The target was the bacterial DNA repair protein RecO: MSEIVKTEAIVLSKINFGDSSSIASLFTEDLGKISVIVKGARSPKSKYGRIVDPLNYLSVVLYKKESREIQLLSGADIIDHFITMKNDLSKLGFAYAVAELVKNLLAEHEVNKKVFKGIIKILSRLNSGEEKSEITFGRFFMFLLKETGYEIQIDSCAICGKDKFIDDLYYNFEKGLICGECKKTVVDNYDINLELLRYLNCLKTNESADTFSNLILRKAINFMENHLKYHMPDFKGISSLKLLNER

The starting nanobody, numbered sequentially along its chain, was: QVQLVESGGGLVQAGGSLRLSCAASESIDNIFLMGWFRQAPGPEREFVATIALFGDGTYYRNSVKGRFTISRDNAKNTVYLQMNNMKPEDTAVYYCAAIKFPGSSDPDSGVYWGQGTQVTVSS

All structures and binding effects described here were computed rather than measured.

Trial 1 combined F to L at position 54, P to I at 102 and G to T at 103, and was predicted to be highly detrimental to binding. In the parent, here the starting design, F54 of CDR2 had rested against target P54, L55, K86 and L92. In CDR3, P102 had met target Y96, while G103 had no stable partner. The variant could not be placed reliably. The smaller leucine may have underfilled a largely nonpolar patch, although no substitution was isolated.

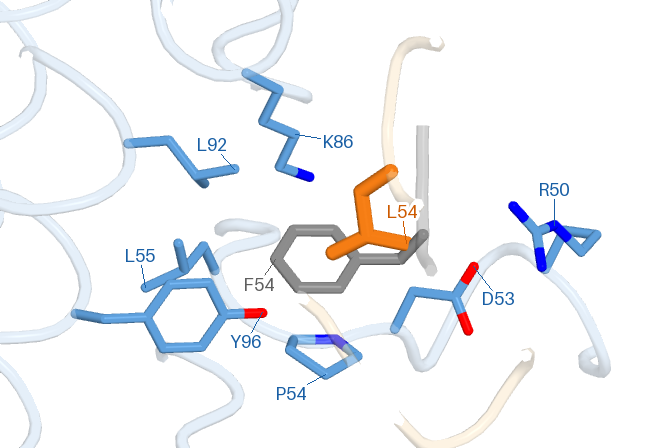
F to L at position 54 near target P54, L55, K86 and L92, with the old side chain gray, the new one orange and target residues blue. Only one of the repeated predictions is pictured each time, with dashes for its possible hydrogen bonds; only those that persist from model to model count as bonds in the text.

Trial 2 tested P to V at position 102 alone, and estimated affinity was far below the parent's. The proline had lain against target Y96, but no dependable binding mode emerged with valine. Both residues are small and nonpolar, and the contacts did not explain the loss.

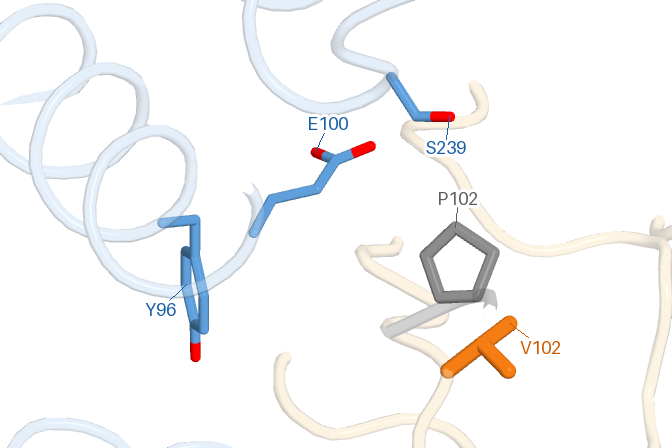
P to V at position 102, with target Y96, E100 and S239.

Following S to Y at position 104 and G to D at 110 in trial 3, the nanobody was predicted to bind more weakly. Within CDR3, S104 had lacked a consistent partner and G110 had only grazed target S239. The variant's placement was uncertain, leaving the effects of added bulk and charge unresolved.

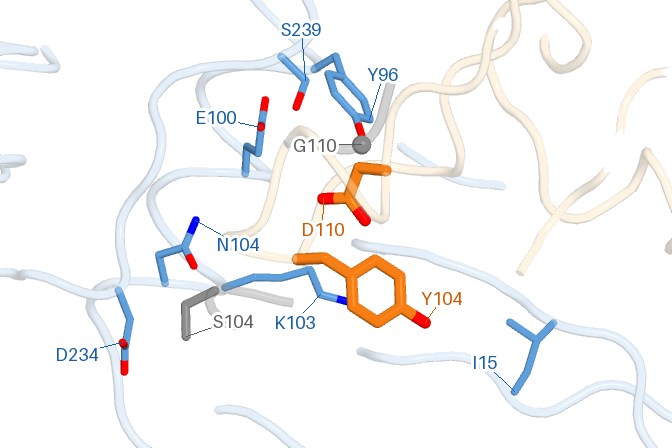
S to Y at position 104 and G to D at 110, overlaid on the parent's pose near target Y96, E100, K103 and S239.

In trial 4, N to S at position 30, K to R at 100 and S to T at 104 were together computed to be very harmful. N30 of CDR1 had touched target I15 and hydrogen-bonded to the backbone of target N16, while the backbone of binder K100 had bonded to target Y96. No reliable complex was obtained, so these conservative changes could not be assessed individually.

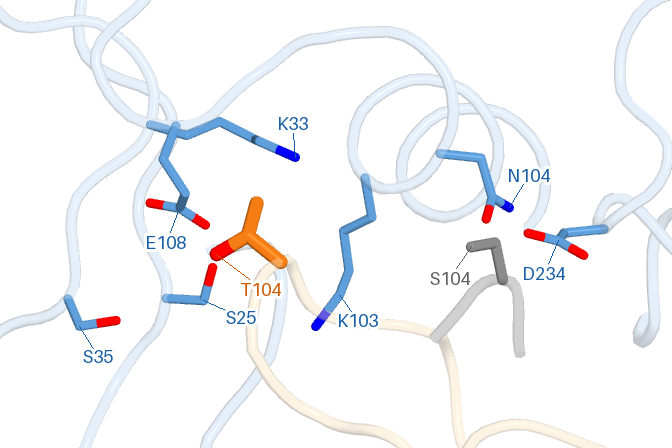
S to T at position 104, overlaid on the parent's pose near target K103, N104 and D234.

Trial 5 introduced K to P at position 100, and the variant's estimated affinity was lower than the parent's. Its orientation on the target was unresolved. Proline lacks an amide hydrogen and restricts the main chain, so it may have disrupted the backbone hydrogen bond from binder K100 to target Y96.

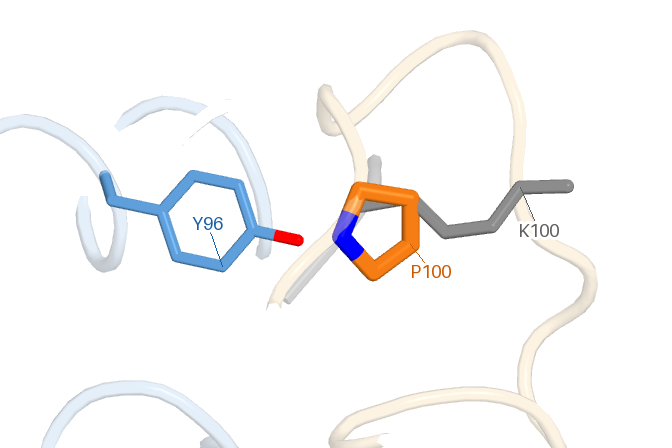
K to P at position 100, with target Y96.

With G to K at position 57 and P to S at 107, the trial 6 nanobody was predicted to bind more strongly. Where glycine had no lasting contact, K57 of CDR2 hydrogen-bonded to target N87. Position 107 in CDR3 remained unengaged, making the lysine the likelier contributor. Binder S27 lost its bond to target N16, and binder F54 its contact with target K86. This variant became the parent.

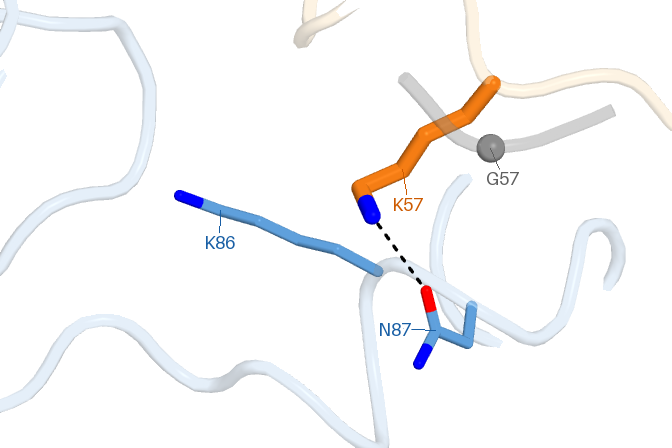
G to K at position 57, with target K86 and N87.

Trial 7 combined A to V at position 52, I to L at 99 and P to V at 102, with a predicted benefit to binding. In CDR3, L99 kept the isoleucine's contact with target Y96 but exchanged target L243 for S239 and S240. V102 added target K103 to the proline's partners, by then Y96, A99 and E100. Position 52 of CDR2 still only brushed target L92. All three substitutions were retained. Given trial 2, the valine at 102 apparently depended on its background or was offset by the other changes.

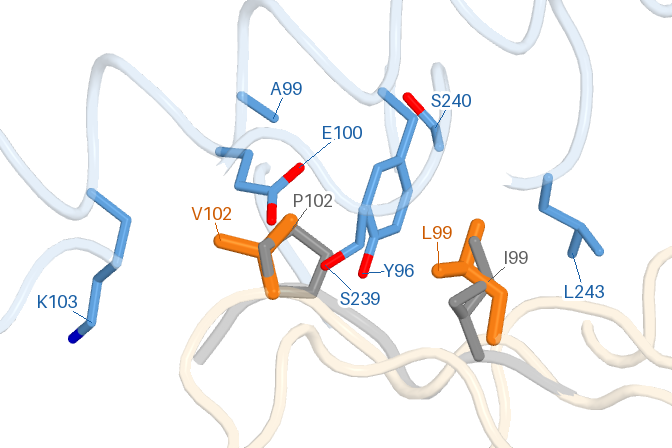
P to V at position 102 and I to L at 99, with target Y96, A99, E100, K103, S239, S240 and L243.

Trial 8 paired K to G at position 57 with V to L at 111, and estimated affinity fell far below the parent's. Glycine gave up the hydrogen bond and side-chain contact with target N87. L111 of CDR3 kept the valine's contacts with target S239 and L243 and also reached K242. The result again suggested a role for binder K57, although the leucine could have contributed.

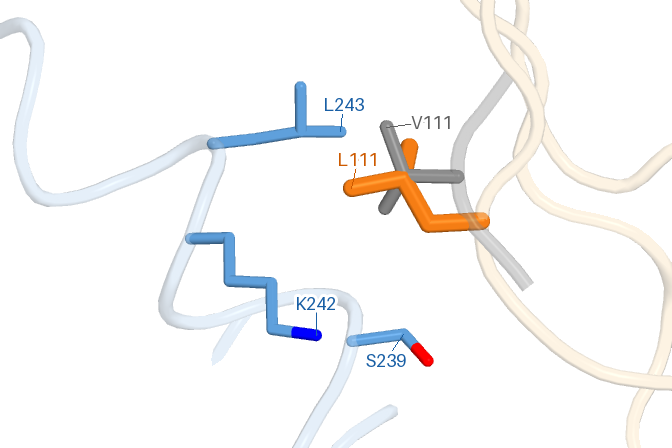
V to L at position 111, with target S239, K242 and L243.

After G to N at position 110 in trial 9, the nanobody was expected to bind about as strongly as before. Glycine had skimmed target S239, whereas asparagine hydrogen-bonded to target Y96, and binder D108 gained contact with target K236. The cost of desolvating the amide may have cancelled these gains. The parent was kept.

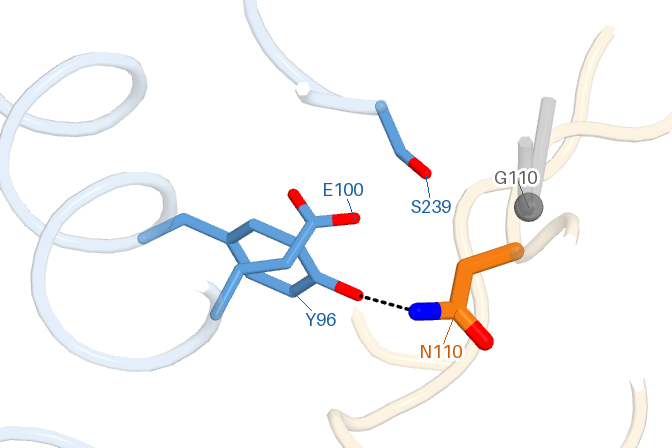
G to N at position 110, with target Y96, E100 and S239.

In trial 10, F to P at position 101 was computed to be beneficial. The phenylalanine had lain against target S13 and P54, while proline met target I15 instead. This exchange did not clearly explain the gain, which may have come from stiffening CDR3 in a suitable shape. The substitution was carried forward.

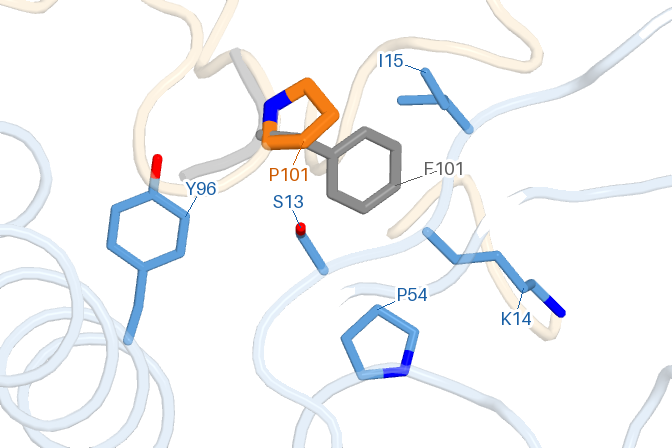
F to P at position 101, with target S13, I15 and P54.

Trial 11 introduced N to H at position 30, L to I at 99 and S to D at 107, giving an estimated affinity much lower than the parent's. H30 touched target N16 without the asparagine's hydrogen bond. I99 kept target Y96 but shifted from S239 and S240 to L243 and L244, and position 107 stayed marginal to target K236. Together with trial 7, this suggested that leucine's shape suited position 99 better, though neither trial isolated it.

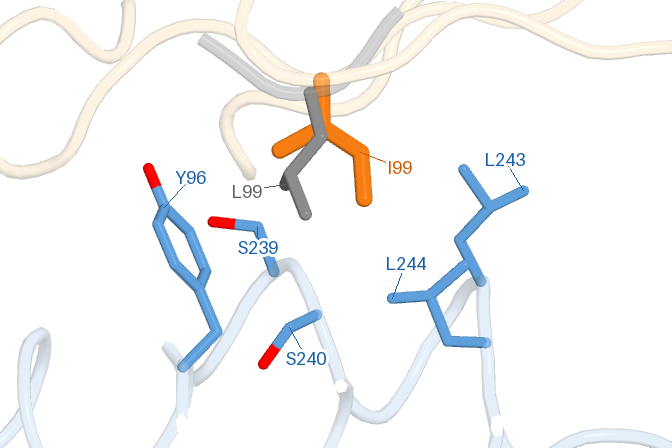
L to I at position 99, with target Y96, S239, S240, L243 and L244.

Following F to Y at position 32, V to D at 102 and V to Y at 111 in trial 12, predicted binding was much weaker. F32 of CDR1 had contacted target P54, L92 and Y96, V102 the helix bearing target Y96 and E100, and V111 target S239 and L243. The variant had no trustworthy placement. Polar groups may have been unwelcome at these sites, particularly an aspartate near target E100.

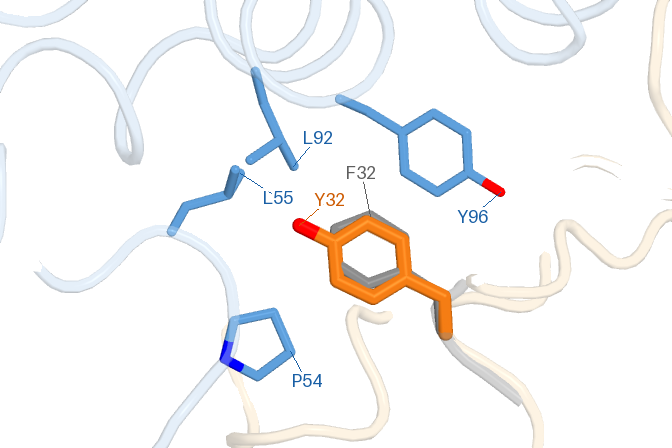
F to Y at position 32, overlaid on the parent's pose near target P54, L55, L92 and Y96.

Trial 13 combined F to R at position 32, Y to L at 59 and L to Y at 99, and was predicted to be severely detrimental. R32 lost target L92 and approached the like-charged target K14. L59 of CDR2 lost target L92 and the tyrosine's hydrogen bond to the target K86 backbone. Y99 gained a bond to target E100, but the nanobody shifted, and binder K100 and V102 disengaged from target Y96. Repulsion, lost contacts and crowding could all have contributed.

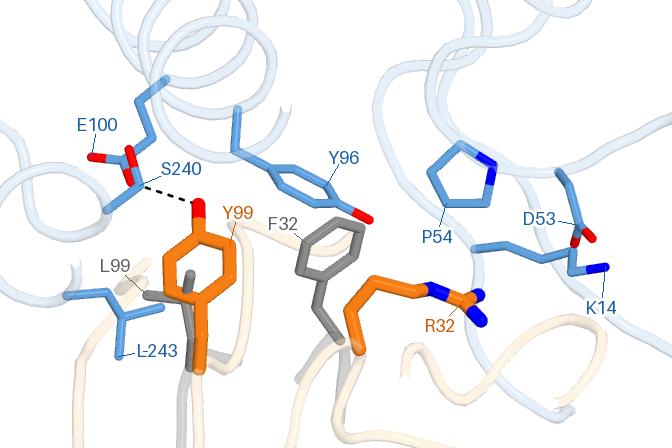
L to Y at position 99 and F to R at 32, with target K14, P54, Y96, E100 and L243.

For trial 14, with T to R at position 50, Y to H at 59 and G to D at 103, estimated affinity was far below the parent's. Binder T50 and G103 had only lightly touched target L89 and K103, respectively. No credible complex was found. An arginine beside target L89 may have been unfavorable, and histidine was perhaps too short to keep the tyrosine's bond to the target K86 backbone.

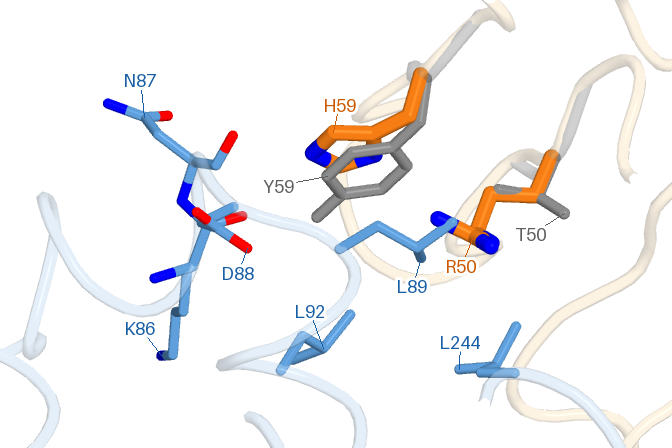
Y to H at position 59 and T to R at 50, overlaid on the parent's pose near target K86, N87, L89 and L92.

After I to F at position 31, G to L at 55 and V to P at 102 in trial 15, the nanobody was predicted to bind more strongly. Position 31 of CDR1 remained unengaged, but the new leucine in CDR2 reached target K86, where glycine had made no steady contact. The restored P102 kept target Y96, A99 and E100, and its backbone hydrogen-bonded to target K103. Binder V52 settled against target L92, while binder N30 lost its bond to target N16. All three substitutions were kept, their separate contributions unknown.

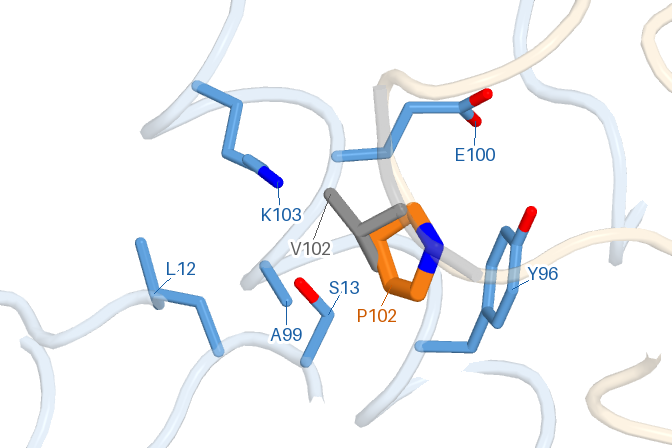
V to P at position 102, with target Y96, A99, E100 and K103.

In trial 16, L to F at position 99 was computed to be strongly detrimental. Phenylalanine retained target Y96, S239 and S240 and added E100 and L243, yet the backbone of binder K100 lost its hydrogen bond to target Y96. Tyrosine had accompanied the same loss in trial 13, suggesting that an aromatic ring here displaced the neighboring main chain.

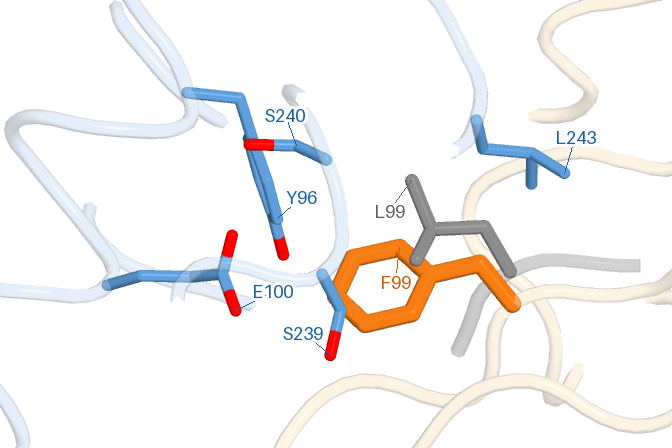
L to F at position 99, with target Y96, E100, S239, S240 and L243.

The best design came from trial 15, with a confidently modelled interface and far better predicted binding than the start: QVQLVESGGGLVQAGGSLRLSCAASESIDNFFLMGWFRQAPGPEREFVATIVLFLDKTYYRNSVKGRFTISRDNAKNTVYLQMNNMKPEDTAVYYCAALKPPGSSDSDSGVYWGQGTQVTVSS

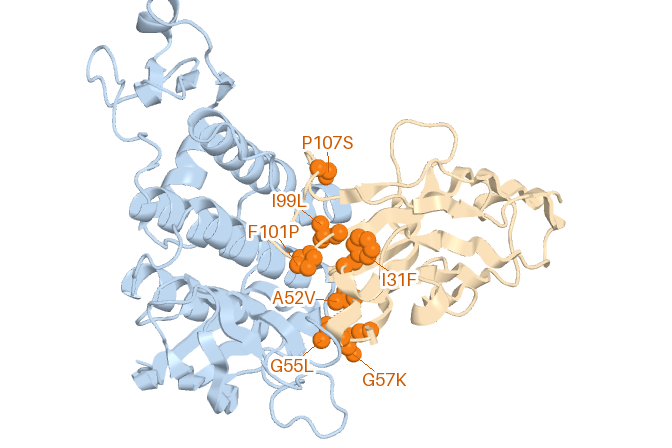
The final complex, with the target pale blue, the binder pale orange and side chains differing from the start as orange spheres.

Overall, the predictions favored a largely nonpolar surface centered on target Y96 and supported by hydrogen bonds. In the binder, F32, L99 and P102 surrounded that tyrosine, and the K100 backbone bonded to it. Leucine was preferred at position 99, and proline at 101. CDR2 offered nonpolar V52, F54 and L55 to target L92, P54 and K86, respectively, while binder K57 and Y59 supplied hydrogen bonds to target N87 and the K86 backbone. Framework F47 covered target L89, and binder F37, V111 and W113 covered target L243.

The predictions argued against aromatic residues at binder position 99 and proline at 100. Less certainly, because the substitutions came in groups, they disfavored charge at 32, 50 or 102 and replacement of F54, K57 or Y59. Extra contacts alone did not ensure better predicted binding, particularly when they came at the expense of the backbone bond to target Y96.